The starting design was a 71-residue minibinder of three helices, set against a TetR C-terminal domain-containing protein from Nocardia terpenica. All structures and changes in binding described here were computed, and none was measured.

Target sequence: MVGQGGAGNGAEAYWRVALRAWAVAVFEQMCAHPWALEVAVGVRPLGPCEVGWFEAGLEPLGDSGLSGAERLDALALLSGHARSLAQQARSAGGEELEDGMTRQLGETLAAHADRYPATIAAFAESDAPGDRNNALHFGIDRILDGLGVLISRHRGDSVPQKPDA

Starting binder sequence: SSSSERREKASLQLRAIRELAAAFLPGEGGEEEEELERLGEEFLRRFEEADEEEALEVYREFVRKVRRVFQ

The two are predicted to dock like this:
Amino acid sequence: MVGQGGAGNGAEAYWRVALRAWAVAVFEQMCAHPWALEVAVGVRPLGPCEVGWFEAGLEPLGDSGLSGAERLDALALLSGHARSLAQQARSAGGEELEDGMTRQLGETLAAHADRYPATIAAFAESDAPGDRNNALHFGIDRILDGLGVLISRHRGDSVPQKPDA
Amino acid sequence: SSSSERREKASLQLRAIRELAAAFLPGEGGEEEEELERLGEEFLRRFEEADEEEALEVYREFVRKVRRVFQ
């Protein structure tokens, strides 16, 4: 039973395509510009460029029925996920950091093998370690799925209907 | 920022954009699906070439075109 990954059989909504692209674009900007991570978390005042990205992310949700707070929280979820992964990806192509973390994790698991069965099982079942963007898209799609449910509730539709189609 | 940072950005951007393009399943045949795939590929090329200040406008143009597909 191979599920469709949000495309293929269901109608894609405009907001979903736009926000997926937004989250990817923001991730790329954070990867390219380390100082952008500090701006994205609101540690300093927003400038016009940052407000422009903020506006661009809110626009797809303008007709969603979500409250302003919910729309802002949706962007916080997407940008927070992108920020976390951009921080992981920035270290010199990731190779030196990833090697050190992999070795350290292996040492911890070997020293405490009986304490971490869930961790061992997850890593043993993970056959494709090299695509760092799998986590990015997984999180984006999970966030967008949840937003879809919330939007459906605001429009009075029963849960799991597509509110715009 | 250095030239190596731009190359790292391009590499990560290509991976991320390729995953976005894969969401538009090629071969399903609909005119809307083919248009979205073309728009995604155009976006990938332009975003990859854009500097920091141009990137937002490249994204906005993409979104305007995508909106028309869903009208």
């Amino acid at each position: 039973m191979v599920g469709q990954g949000g495309a293929g059989n269901g109608a894609e909504a405009y907001w979903r395509v736009a926000l997926r692209a937004w989250a990817v674009a923001v991730f790329e900007q954070m990867c390219a510009h380390p100082w952008a991570l500090e701006v994205a978390v609101g540690v300093r005042p927003l400038g016009p460029c940052e407000v422009g990205w903020f506006e661009a992310g809110l626009e797809p949700l303008g007709d969603s029925g979500l409250s302003g707070a919910e729309r802002l929280d949706a962007l916080a979820l997407l940008s927070g996920h992108a920020r976390s992964l951009a921080q992981q990806a920035r270290s010199a192509g990731g190779e030196e950091l990833e090697d050190g973390m992999t070795r350290q994790l292996g040492e911890t698991l070997a020293a405490h093998a009986d304490r971490y069965p869930a961790t061992i099982a997850a890593f043993a079942e993970s056959d494709a370690p090299g695509d760092r963007n799998n986590a990015l898209h997984f999180g984006i799609d999970r966030i967008l799925d949840g937003l879809g449910v919330l939007i459906s509730r605001h429009r009075g539709d029963s849960v799991p209907q597509k509110p715009d189609a | 920022s250095s030239s190596s940072e731009r190359r790292e950005k391009a590499s990560l951007q290509l991976r991320a954009i390729r995953e976005l393009a894969a969401a538009f399943l090629p071969g399903e045949g609909g005119e809307e699906e083919e248009e979205l795939e073309r728009l995604g590929e155009e976006f990938l090329r332009r975003f990859e070439e854009a500097d920091e200040e141009e990137a937002l406008e490249v994204y906005r143009e993409f979104v305007r075109k995508v909106r028309r597909v869903f009208q």

The binder's third helix made most of the contacts. Its Y59 lay against target A21, W22, W53 and A56, while V63, V66, R67 and F70 gathered around target Y14. From the second helix, F47 touched target A25, Q29 and W53, and from the first, L20 met target R20 and A21.

The first design combined E19->D and E28->Y in the binder, and it ranked lower than the start. E19 had rested against target H137, while the binder's E28, in a loop, had no stable partner. The variant could not be placed reliably on the target, so neither edit could be singled out.

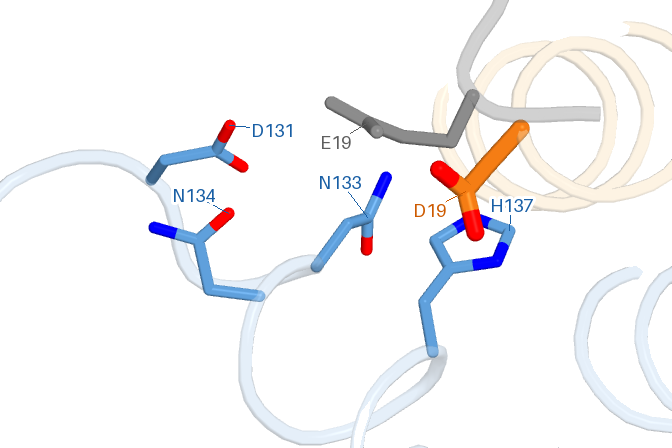
E19->D near target D131, N133, N134 and H137, with the old side chain gray, the new one orange and target residues blue. Throughout, dashed lines are the polar contacts of just the one model drawn; the text follows the consensus of the predictions, so the two can differ.

With Y59->L alone, the modelled interaction got weaker. The tyrosine had touched four target side chains and hydrogen-bonded to the backbone of target A18. Leucine has neither the broad ring nor the hydroxyl, which probably explains why no convincing pose emerged.

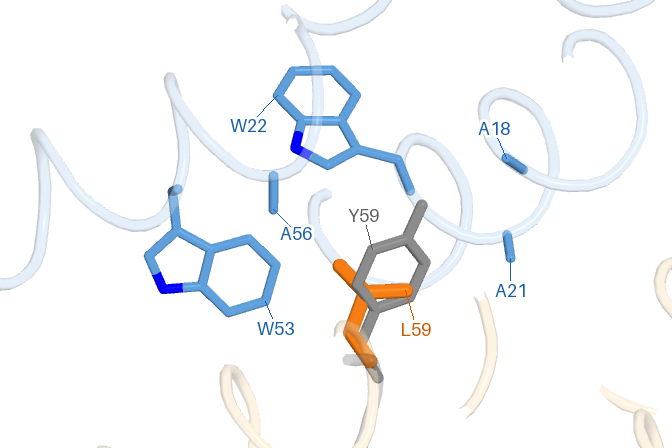
Y59->L beside target A18, A21, W22, W53 and A56.

Pairing E19->L with R60->E gave a lower rank. One edit put a hydrocarbon side chain where glutamate had met target H137. The other reversed a charge that grazed target G52 and E55, possibly causing repulsion from the latter, but the pose was too uncertain to tell.

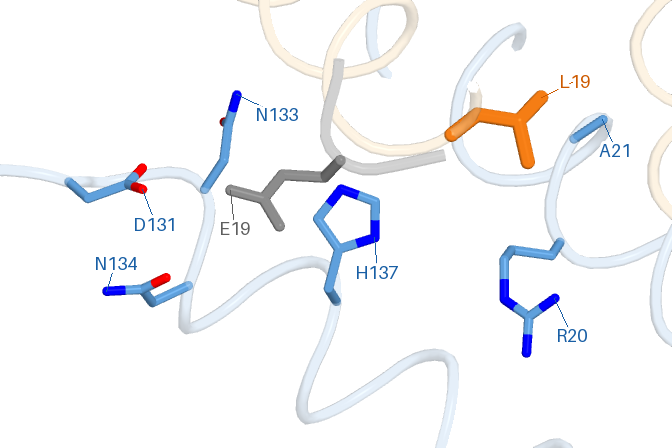
E19->L near target R20, N134 and H137.

E52->N and V66->K together weakened the modelled interaction. Binder E52 had touched target H33 and W35, and V66 had lain on target Y14 and V17. A charged lysine may have suited that nonpolar patch poorly, though again there was no dependable pose to inspect.

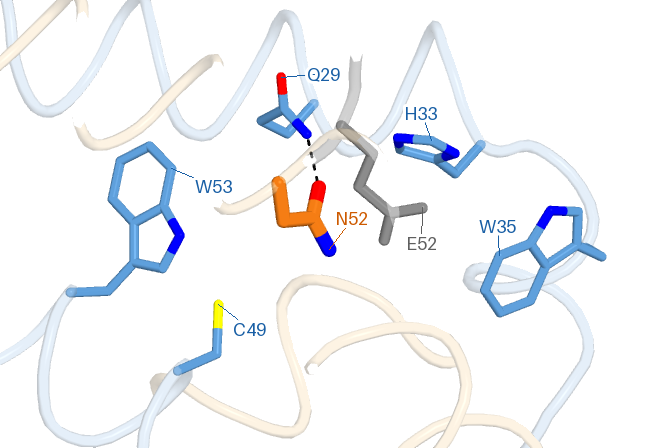
E52->N near target Q29, H33, W35 and W53.

The single edit F47->L ranked higher and became the best design so far. Leucine kept the contact with target A25 but exchanged Q29 and W53 for target E28. The binder shifted, bringing its F43 onto target A21 and its F62 onto target V17. The smaller side chain seemed to let its neighbours settle against the target.

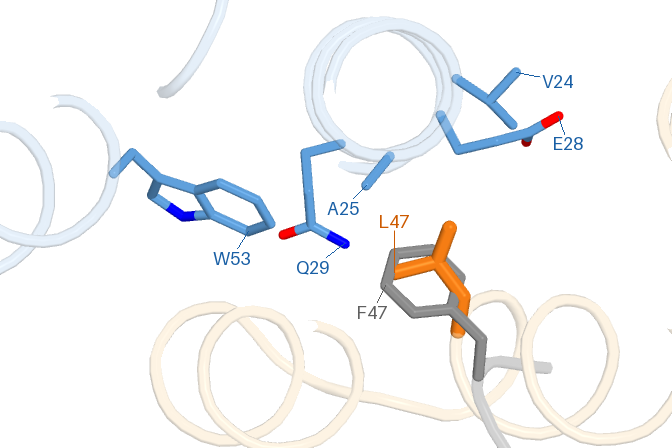
F47->L beside target A25, E28, Q29 and W53.

Adding A23->E and L25->V strengthened the modelled interaction, and both were kept. Neither loop position had held a lasting contact before. V25 still had none, and E23 sat near the like charge of target D141, so the contacts did not explain the gain.

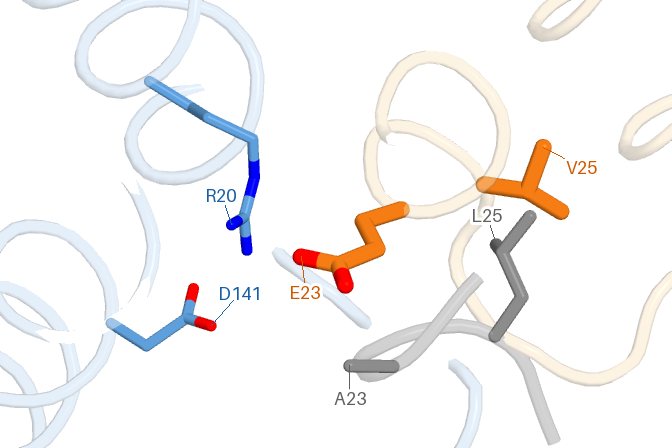
A23->E and L25->V with target R20 and D141.

Next came E19->Y with E52->P, which ranked higher and were carried forward. Binder E19 had by now lost its hold on the target. Tyrosine reached target R20, H137 and D141, hydrogen-bonding to D141 and to the backbone of H137. Proline retained target H33 and added A36, along with a backbone hydrogen bond to target W53. As the pose moved, binder E23 met target R16 and R20. Both edits added contacts, and either could have driven the gain.

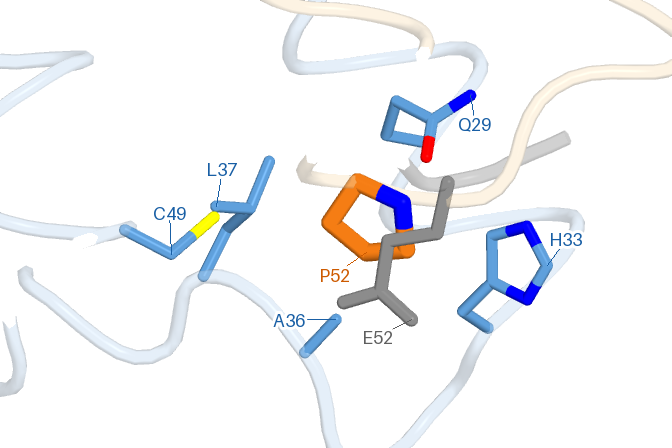
E52->P near target Q29, H33, A36 and C49.

Y19->K with E23->D left the rank about level, and neither was adopted. Lysine still lay along target R20 and H137, and it replaced the tyrosine's hydrogen bonds with a salt bridge to D141. Aspartate touched less of the target than glutamate but kept its salt bridges to R16 and R20. Preserving those partners may have been enough.

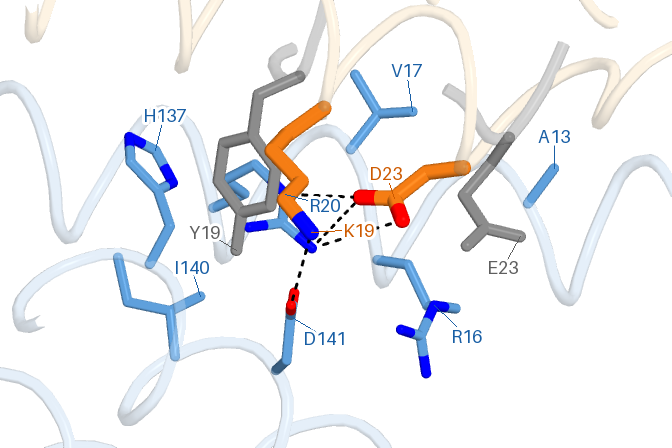
Y19->K and E23->D among target R16, R20, H137 and D141.

A design carrying S4->R, A22->G and G40->A had a stronger modelled interaction and became the best design so far. Binder positions 4 and 40 made no persistent contact before or after, and position 22 only brushed the target. Elsewhere, binder L20 gained target V24, and binder E23 gave up its salt bridge to target R16 while gaining a backbone hydrogen bond to target E12. Any benefit was probably indirect, perhaps from a more flexible loop or a steadier second helix.

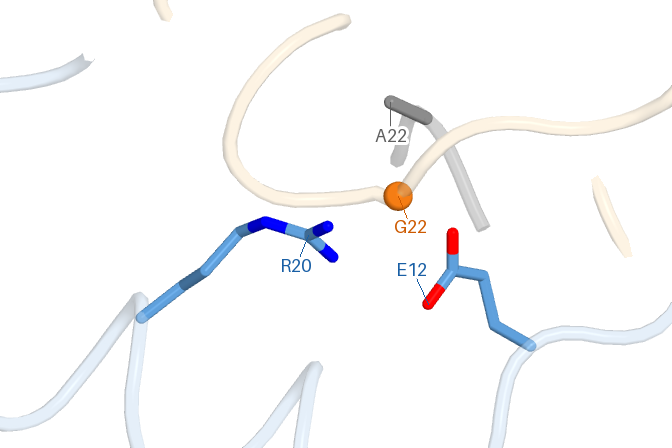
A22->G near target E12 and R20.

K9->R and V63->A made little difference to the rank and were not retained. Binder position 9 stayed out of the interface. Valine had touched target Y14 and A18, whereas alanine only skimmed Y14. Binder Y59 picked up contact with A18, perhaps compensating, although binder R67 lost its hydrogen bond to Y14.

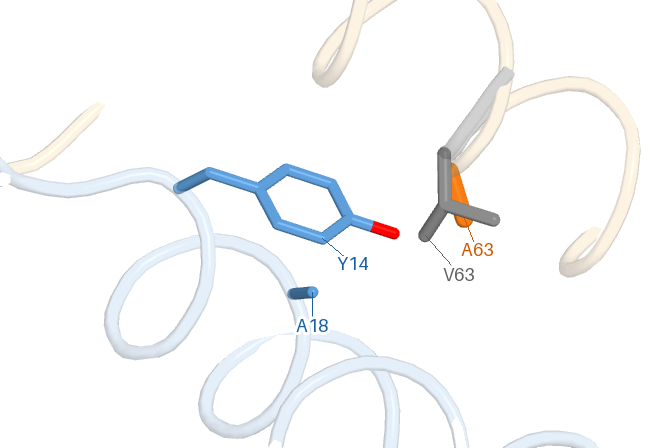
V63->A beside target Y14 and A18.

The modelled interaction got weaker with Y19->Q, V25->Q and F70->L. Glutamine at 19 kept a hydrogen bond to target D141 but lost V24 and the bond to the H137 backbone. Position 25 let go of target G10. Where F70 had covered target E12, A13, Y14 and V17, leucine reached only Y14. All three edits reduced contact, so the cost could have been shared.

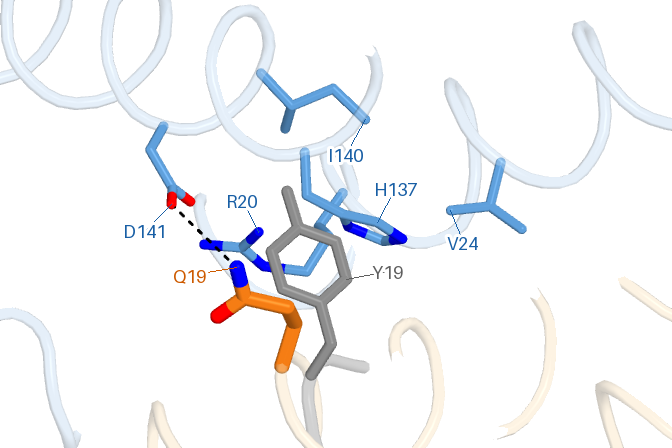
Y19->Q near target R20, V24, H137 and D141.

L47->E combined with R67->E ranked far lower. Leucine had rested on target A25 and E28, and arginine had hydrogen-bonded to target Y14 and formed a salt bridge with target E59. No reliable pose remained. Each edit put a negative charge where a target glutamate had been a partner, making repulsion a plausible cause at either site.

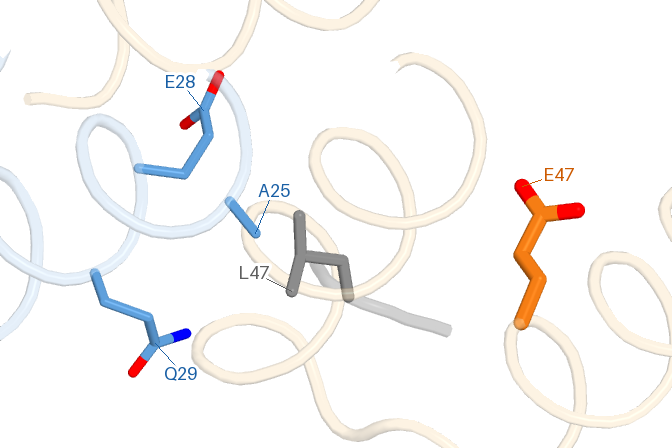
L47->E near target A25, E28 and Q29.

On its own, Y19->H weakened the modelled interaction. Histidine only grazed target R20 and D141, losing the tyrosine's hydrogen bonds and its contacts with V24 and H137. Binder L20 also came off target V24. Since the longer lysine had been tolerated in an earlier pair, the likely problem was too little reach.

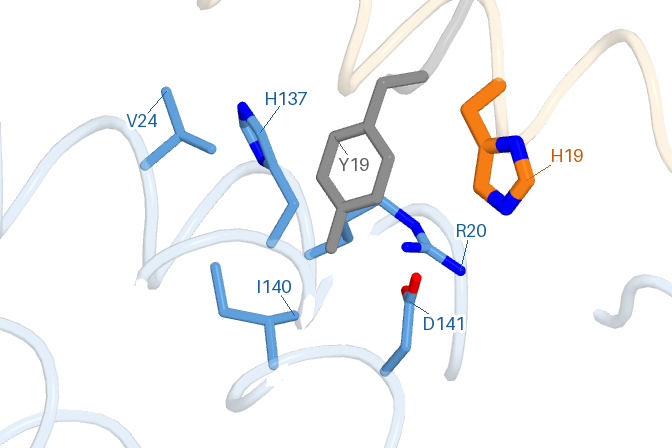
Y19->H near target R20, V24, H137 and D141.

V63->A, now by itself, left the modelled interaction essentially unchanged and was not kept. Alanine again withdrew from target A18 and most of Y14, while binder Y59 gained A18 and binder A55 gained target W53. Nearby residues apparently made up for the missing bulk.

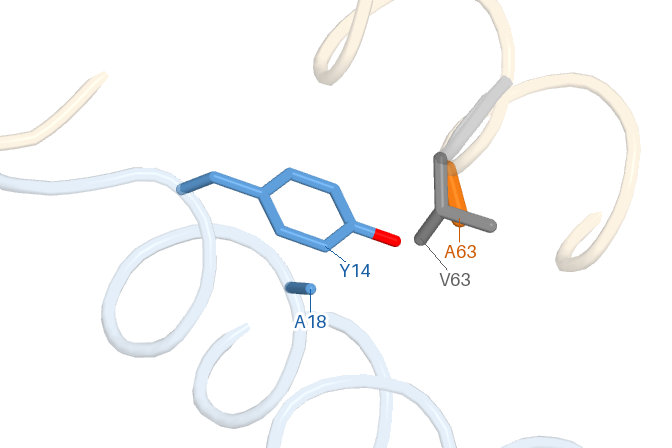
V63->A with target Y14 and A18.

The pair F24->E and A55->V ranked lower. Binder F24 had touched target E12, and glutamate found no lasting partner there. Valine kept target Q29 and added W53, yet binder Y19 lost target V24 and binder L47 lost target E28. Like charges near E12 or crowding at position 55 could each have disturbed the fit.

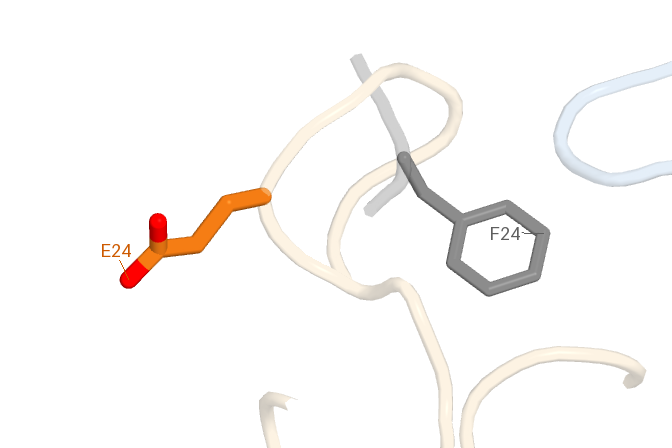
F24->E, with no target residue close enough to be drawn.

With D51->E and R67->Y, the modelled interaction became much weaker. Position 51 brushed target Q29 and H33 as before. Tyrosine at 67 still lay on target Y14 but lost the hydrogen bond to it and the salt bridge to target E59. The binder shifted, and its Y19 lost both hydrogen bonds. The missing arginine was the likelier cause, though it was never changed alone.

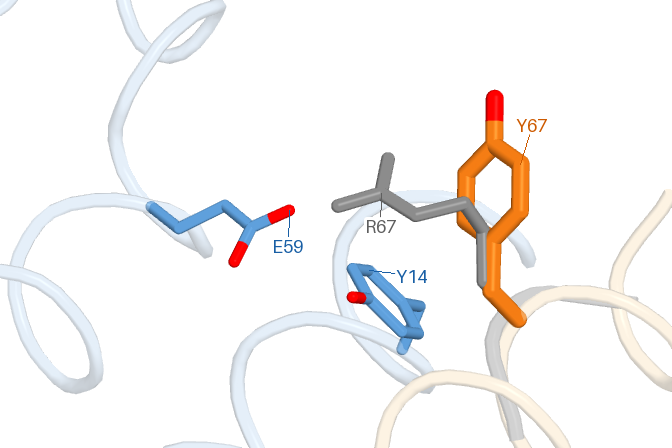
R67->Y beside target Y14 and E59.

F24->Y, L47->Q and F70->M together ranked far lower. The ring at 24 moved from target E12 to A13. Glutamine at 47 kept target A25 but lost E28, and methionine at 70 kept target A13 and Y14 but lost E12 and V17. A polar group in place of leucine and the loss of the F70 ring may both have mattered.

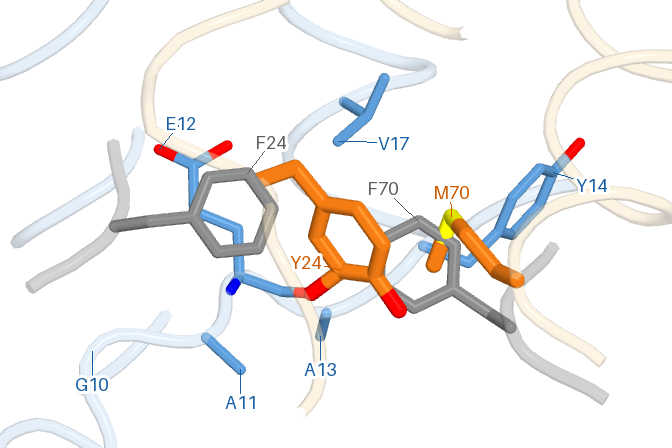
F70->M and F24->Y near target E12, A13, Y14 and V17.

A design with S3->A, E28->V and G30->E ranked higher, and all three were kept. Binder positions 3 and 30 made no stable contact either way, while the new V28 lightly touched target A13 and V17. Binder V25 gained A13, and binder Y19 and E23 formed backbone hydrogen bonds to target R20, although contacts with target E12 and the H137 backbone were lost. A rearranged loop may account for the gain.

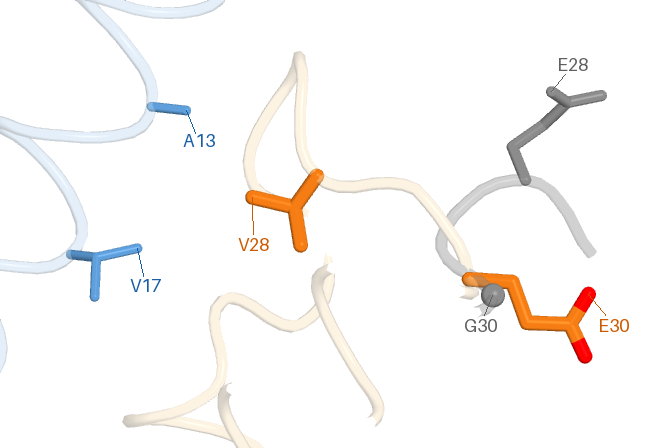
E28->V and G30->E with target A13 and V17.

This was the best design overall. It ranked far above the start, and its interface was predicted with confidence.

Final binder sequence: SSARERREKASLQLRAIRYLAGEFVPGVGEEEEEELERLAEEFLRRLEEADPEEALEVYREFVRKVRRVFQ

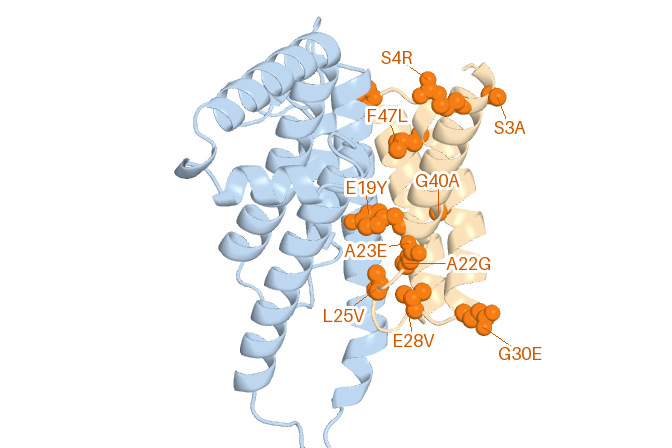
The final complex, with the target pale blue, the binder pale orange and side chains that differ from the start as orange spheres.

Against this target, the predictions favor a mostly nonpolar binder face covering target Y14, V17, A21, A25 and W53, with polar contacts around its edge. The clearest preferences, from single edits, are tyrosine over leucine at binder position 59, leucine over phenylalanine at 47, and tyrosine over histidine at 19, where a long side chain can span target R20 and H137 and bond to D141. Position 63 accepts either valine or alanine.

Less directly, from combined edits, the predictions favor arginine at binder position 67 to engage target Y14 and E59, phenylalanine at 70, valine at 66, and proline at 52 beside target H33 and A36. They argue against polar or acidic side chains at 47, giving up the positive charge at 67, and shortening the side chains at 19 and 59.